Nanobody substitutions against a bacterial ABM domain-containing protein

A proline lodged in a helix, right after a phenylalanine, marks the site on this bacterial ABM domain-containing protein. The surrounding surface mixes nonpolar and charged side chains. All structures and binding effects described here are computed, and none has been measured.

Target: MENETKYIISGEFKVKAEYRQTLIEMSLKLIPLSMQEAGCISYSFLEDKAREGHFLFFERWRSRKDIALHFDKPYFMSFANEFPNMIEGDATIEIHQITTTETV

Starting nanobody: QVKLEESGGGLVQAGGSLRLSCAASERPKSFLNMAWFRQAPGAEREFVAVISGSDGSTYYADSVKGRFTISRDNAKVTVYLQMNNLKREDTAVYFCAVGFLFDVEDTGSGYFYWGQGTQVTVSS

Predicted structure:
Amino acid sequence: MENETKYIISGEFKVKAEYRQTLIEMSLKLIPLSMQEAGCISYSFLEDKAREGHFLFFERWRSRKDIALHFDKPYFMSFANEFPNMIEGDATIEIHQITTTETV
Amino acid sequence: QVKLEESGGGLVQAGGSLRLSCAASERPKSFLNMAWFRQAPGAEREFVAVISGSDGSTYYADSVKGRFTISRDNAKVTVYLQMNNLKREDTAVYFCAVGFLFDVEDTGSGYFYWGQGTQVTVSS
Repeated sequence: MENETKYIISGEFKVKAEYRQTLIEMSLKLIPLSMQEAGCISYSFLEDKAREGHFLFFERWRSRKDIALHFDKPYFMSFANEFPNMIEGDATIEIHQITTTETV
Repeated sequence: QVKLEESGGGLVQAGGSLRLSCAASERPKSFLNMAWFRQAPGAEREFVAVISGSDGSTYYADSVKGRFTISRDNAKVTVYLQMNNLKREDTAVYFCAVGFLFDVEDTGSGYFYWGQGTQVTVSS
């Protein structure tokens, strides 16, 4: 009830080798803009060290409405427009609604 | 880049039927969803129907449920909207869209490829 995170977005994918640098550069621009949104608690972009080219976006949001506002941002739309062309196969993108959080 | 081209719009009498088509320039990746939205003059764009790229599940706005059917032809990368028992309130520009996330109650949040739209006009 004191935890403001109510939603987590995870996005997992494998980048096409020829788009690796471009995707990283675009993602690095996306993060600080997203972090300025009032509804964004955190916005991480990670690469799996055991599997080169496998990335995870891991995001924490205050509300479902805040996620909708994020998806309407021009900088997000610009990224989203290019993203499918930069990845191998499919991405796995999930929105998880948090019912309980226990800090350990 | 996936480009979307709608067709099949036109003038139809109330109670009539119309079938819209949306041709994609290439097959969208399976994790993406294809949807129809519409916008009447002076109104916000509203959701009509969606079909999941992964399993073909469908969902409809309450205002069209039972009258409209979304379907696709995987071999031709085409999505259809069969519109039956048309009413004057169905008059709008109809847009085809592709997006990441499945949020059928939104006005297009998370949809990033859009067609130019096709006009549907229902006369009395």

Residues are numbered sequentially along each chain, without an antibody scheme. Each design is built on the best one so far, called the reference, and compared with it.

The first design makes S54K in CDR2, where the serine has no lasting contact with the target. It ranks lower than the starting nanobody. The lysine finds no partner either, while binder L32 and F112 lose contact with target P84, so the cost is probably indirect.

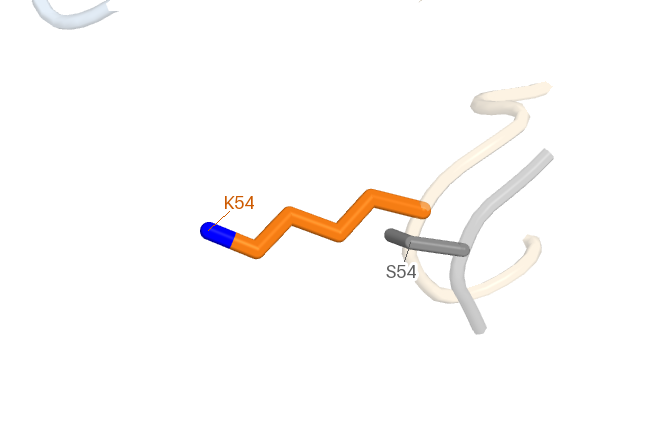
S54K, with the old side chain gray and the new one orange; target residues, blue in close-ups, are too distant to appear here. Throughout, dashed lines are the polar contacts of just the one model drawn; the description keeps to bonds found in a majority of the models.

In M34T+D106Y+Y113W, M34 starts without a target partner, D106 grazes target R64, and Y113 lies against target N81 and hydrogen-bonds to its backbone. The calculation favors this design, which becomes the reference. T34 stays out of contact, Y106 lies across target R64, K65 and A68, and W113 hydrogen-bonds to N81 and reaches target P84. The larger rings plausibly cover more surface, though no substitution can be credited separately.

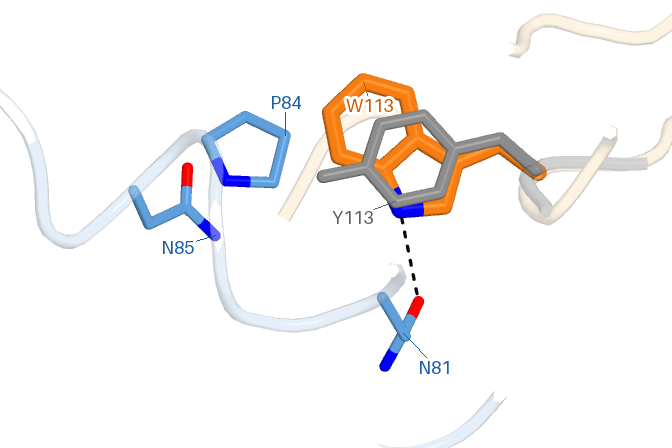
Y113W beside target N81, P84 and N85.

F31H changes a CDR1 ring nestled among target F83, P84, I87, D90, A91 and I93. The result is a far poorer predicted binder, with no reliable placement on the target. Histidine is probably too polar to replace phenylalanine in this largely hydrophobic pocket.

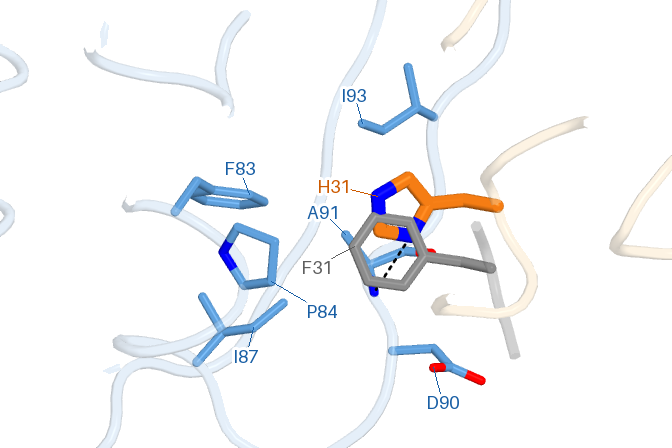
F31H with target F83, P84, I87, D90, A91 and I93.

L32K+F100D+F112W alters three nonpolar contacts: L32 on target P84, F100 on target F76 and I93, and F112 on target A80, N81 and P84. It ranks far lower, and the model cannot settle on a complex. Burying two new charges is a likely cost, which leaves the tryptophan's effect unknown.

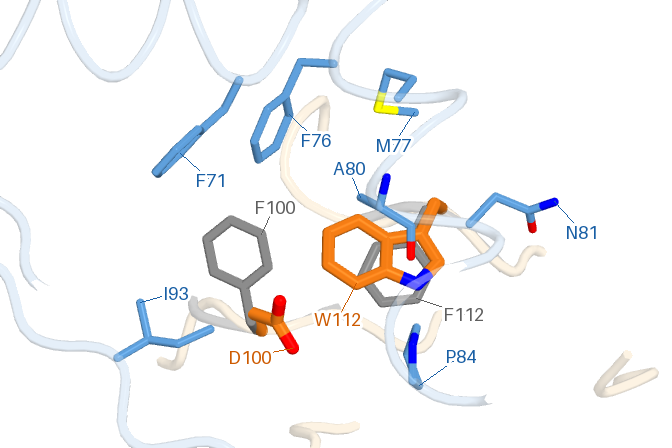
F112W and F100D, overlaid on the reference pose, with target F71, F76, M77, A80, N81, P84 and I93.

S54K+Y111W replaces the unengaged S54 and a tyrosine that only brushes target M77. By the model, this design is more likely to bind, and both substitutions carry forward. K54 has no partner and W111 still only brushes M77. Elsewhere, binder L101 reaches target I95, while F31 loses target P84 and its backbone hydrogen bond to target D90. These contacts do not explain the gain.

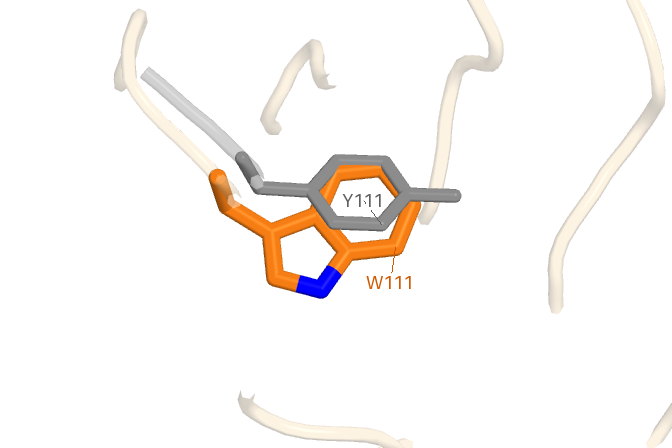
Y111W, with no target residue near enough to draw.

Next comes S30N+F100G+S109F. The S30 backbone hydrogen-bonds to target D90, F100 rests on target F76, A80, F83 and I93, and S109 touches target A68 and bonds to its backbone. The calculation strongly disfavors the design. N30 keeps the backbone bond and F109 meets target D72, but G100 touches nothing. Stripping the ring from a hydrophobic patch is the likeliest of the possible causes.

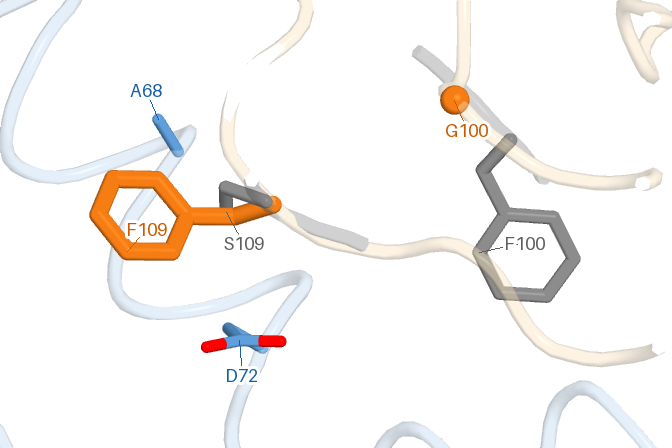
F100G and S109F with target A68 and D72, the reference binder overlaid on the new pose.

S30G+F31S changes the serine whose backbone bonds to target D90 and the ring seated among target F83, I87, D90, A91 and I93. It ranks far lower and yields no dependable pose. As with F31H, a polar replacement probably fails to satisfy the pocket, and glycine may also loosen the loop.

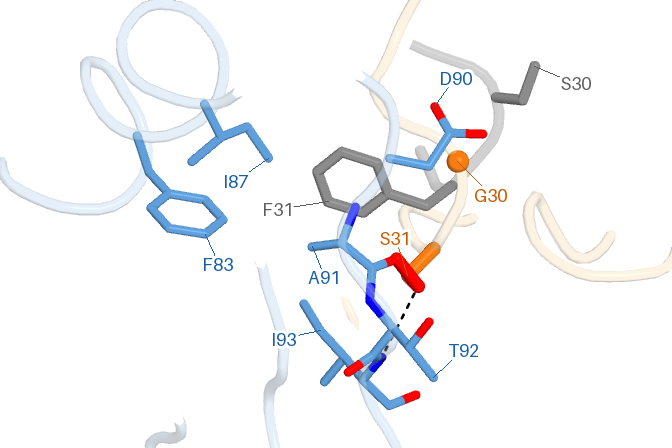
F31S and S30G with target F83, I87, D90, A91, T92 and I93.

K29Y+S30Y+W113Y involves three hydrogen-bonding residues. K29 bonds to the backbone of target I87 and G89, S30 to target D90, and W113 to target N81, with K29 and W113 also touching target P84. The model finds this design much less likely to bind and cannot place it with confidence. Two adjacent tyrosines may crowd CDR1, but the causes cannot be separated.

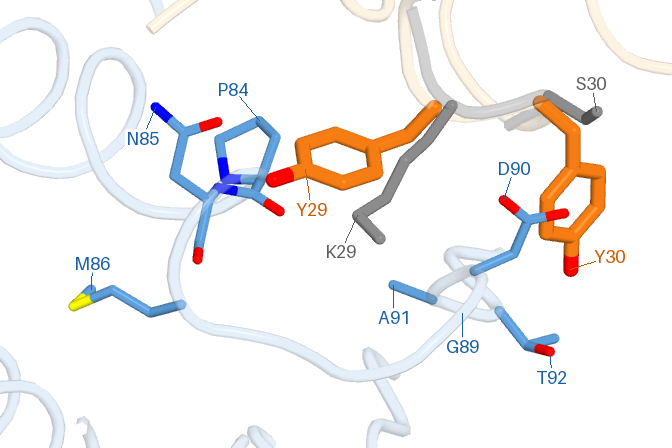
K29Y and S30Y, overlaid on the reference pose, with target P84, N85, M86, G89, D90, A91 and T92.

L101G+Y106V replaces a leucine lying on target F71, I93 and I95 and the tyrosine spanning target R64, K65 and A68. This is a much poorer predicted binder. G101 makes no lasting contact and V106 retains only A68, suggesting that the shorter residues leave too much surface uncovered.

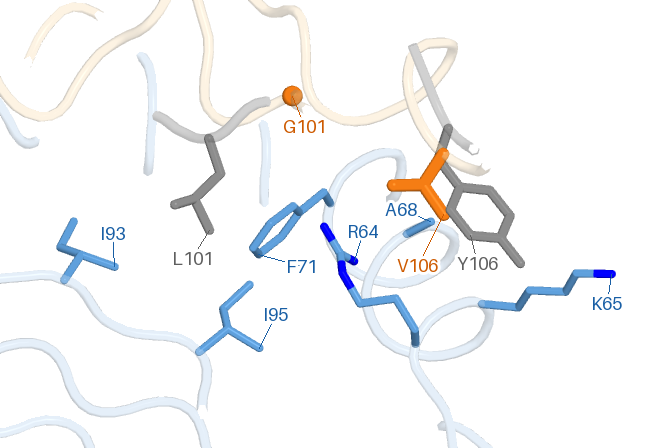
Y106V and L101G with target R64, K65, A68, F71, I93 and I95.

K54S+Y106D restores two starting residues in place of the partnerless K54 and the ring on target R64, K65 and A68. It ranks far below the reference. S54 remains unengaged, D106 merely skims A68, and binder S109 loses its bond to the A68 backbone. Despite the two basic target residues, this patch seems to suit a ring better than an acid at binder position 106, although K54S may contribute.

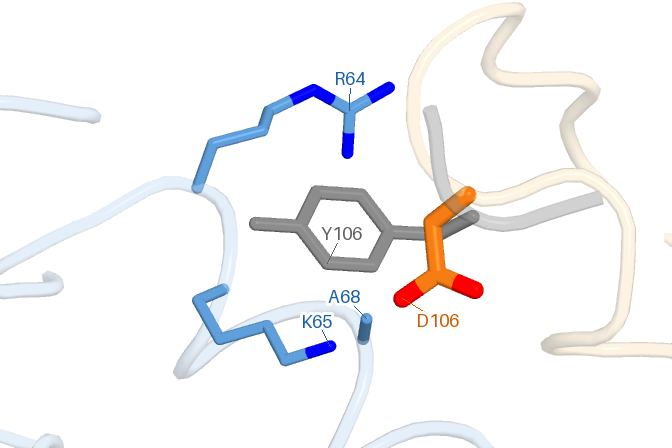
Y106D beside target R64, K65 and A68.

F100Y+D103M changes the ring on target F76, A80, F83 and I93, together with the aspartate that forms a salt bridge to target R64. The pair is heavily disfavored by the calculation. Y100 trades F76 for target F71 and hydrogen-bonds to the A80 backbone, while M103 hardly reaches R64. The lost salt bridge, a hydroxyl in nonpolar surroundings, or both could be responsible.

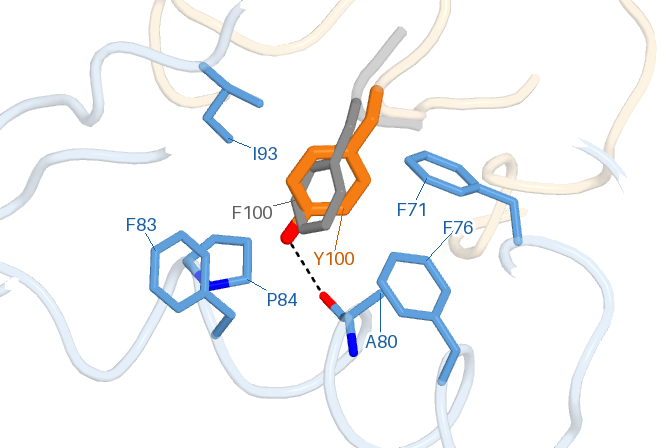
F100Y among target F71, F76, A80, F83, P84 and I93.

In Y106V+W111F, the original tyrosine covers target R64, K65 and A68, and the tryptophan grazes target M77. The design ranks lower. F111 likewise grazes M77, but V106 keeps only a faint contact with A68, and binder G110 loses its backbone bond to target D72. Reduced coverage at position 106 is again a plausible reason.

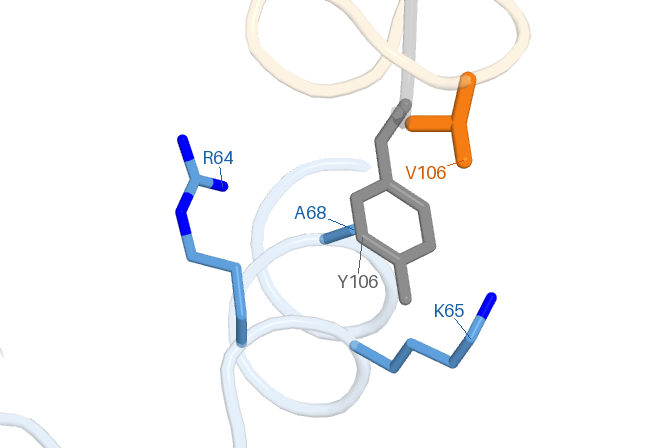
Y106V beside target R64, K65 and A68.

F100R+D103F puts a charge in place of the ring on target F76, A80, F83 and I93, and a ring in place of the charge paired with target R64. Binding is far less likely by the model, and no convincing pose emerges. Each new side chain appears mismatched to the surface it would face.

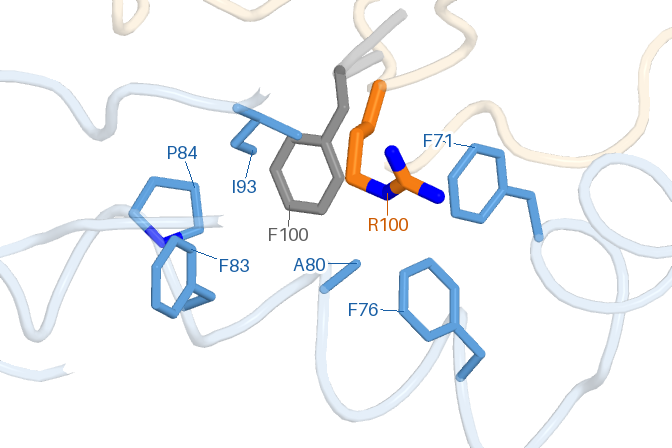
F100R with target F71, F76, A80, F83, P84 and I93.

P28L replaces a CDR1 proline that has no regular target contact. It ranks higher and becomes the reference. L28 is also out of contact, but neighboring K29 gains a hydrogen bond to the backbone of target P84, gives up packing against P84 and I87, and approaches the like-charged target K16. Binder F31 regains P84, while L101 loses target I95. Removing proline's backbone constraint may let the loop settle more favorably.

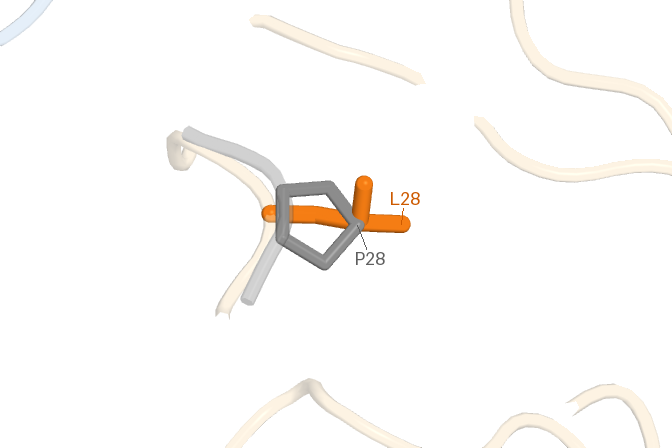
P28L, with no target residue within drawing distance.

L101E changes a leucine that now touches only target F71. The design is a poorer predicted binder. E101 keeps that contact and adds a salt bridge to target R64, but binder F100 loses target F83 and K29 loses its bond to target P84. The new ion pair probably does not repay the cost of drawing a carboxylate out of water beside a hydrophobic patch.

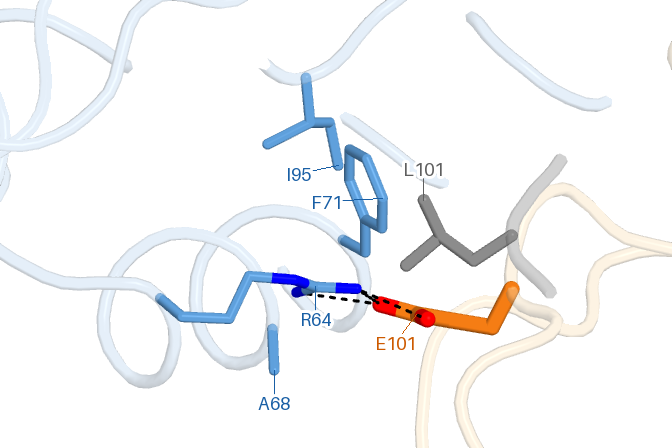
L101E with target R64, A68, F71 and I95.

S30F+D103T+G110R replaces S30 and G110, whose backbones bond to target D90 and D72 respectively, and the salt-bridge partner of target R64. It ranks far lower, without a trustworthy pose. Losing the ion pair and adding bulk at two close backbone contacts could each play a part.

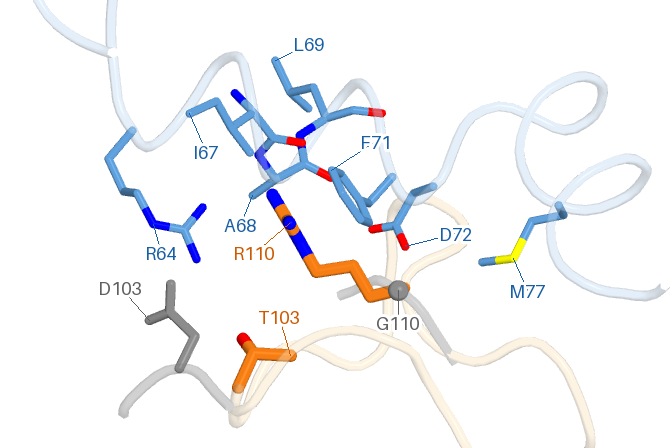
G110R and D103T, overlaid on the reference pose, with target R64, I67, A68, L69, F71, D72 and M77.

The best design overall carries P28L+M34T+S54K+D106Y+Y111W+Y113W. It ranks far higher than the starting nanobody, and its interface is predicted with confidence.

Final nanobody: QVKLEESGGGLVQAGGSLRLSCAASERLKSFLNTAWFRQAPGAEREFVAVISGKDGSTYYADSVKGRFTISRDNAKVTVYLQMNNLKREDTAVYFCAVGFLFDVEYTGSGWFWWGQGTQVTVSS

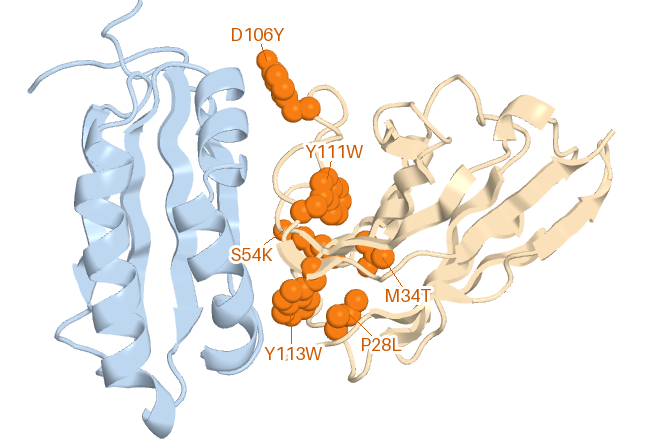
The final complex, with the target pale blue, the binder pale orange and side chains that differ from the start as orange spheres.

The predictions favor a hydrophobic center, with binder F31 in the pocket around target F83, I87 and I93, F100 on target F71, F76, A80, F83 and I93, and leucine at 101 against F71. Binder L32, F112 and W113 surround target P84. Toward the edge, they favor an acid at 103 for target R64 and a broad ring at 106 across R64, K65 and A68. Hydrogen bonds from binder K29, S30, S109, G110 and W113 line the rim. Outside the contacts, leucine is preferred to proline at 28.

The calculation disfavors polar replacements for F31, an acid at 101, and designs that shrink or charge F100, shorten Y106 or remove D103. The evidence for 28, 31 and 101 includes single substitutions, whereas that for 100, 103 and 106 comes only from combinations and is less certain.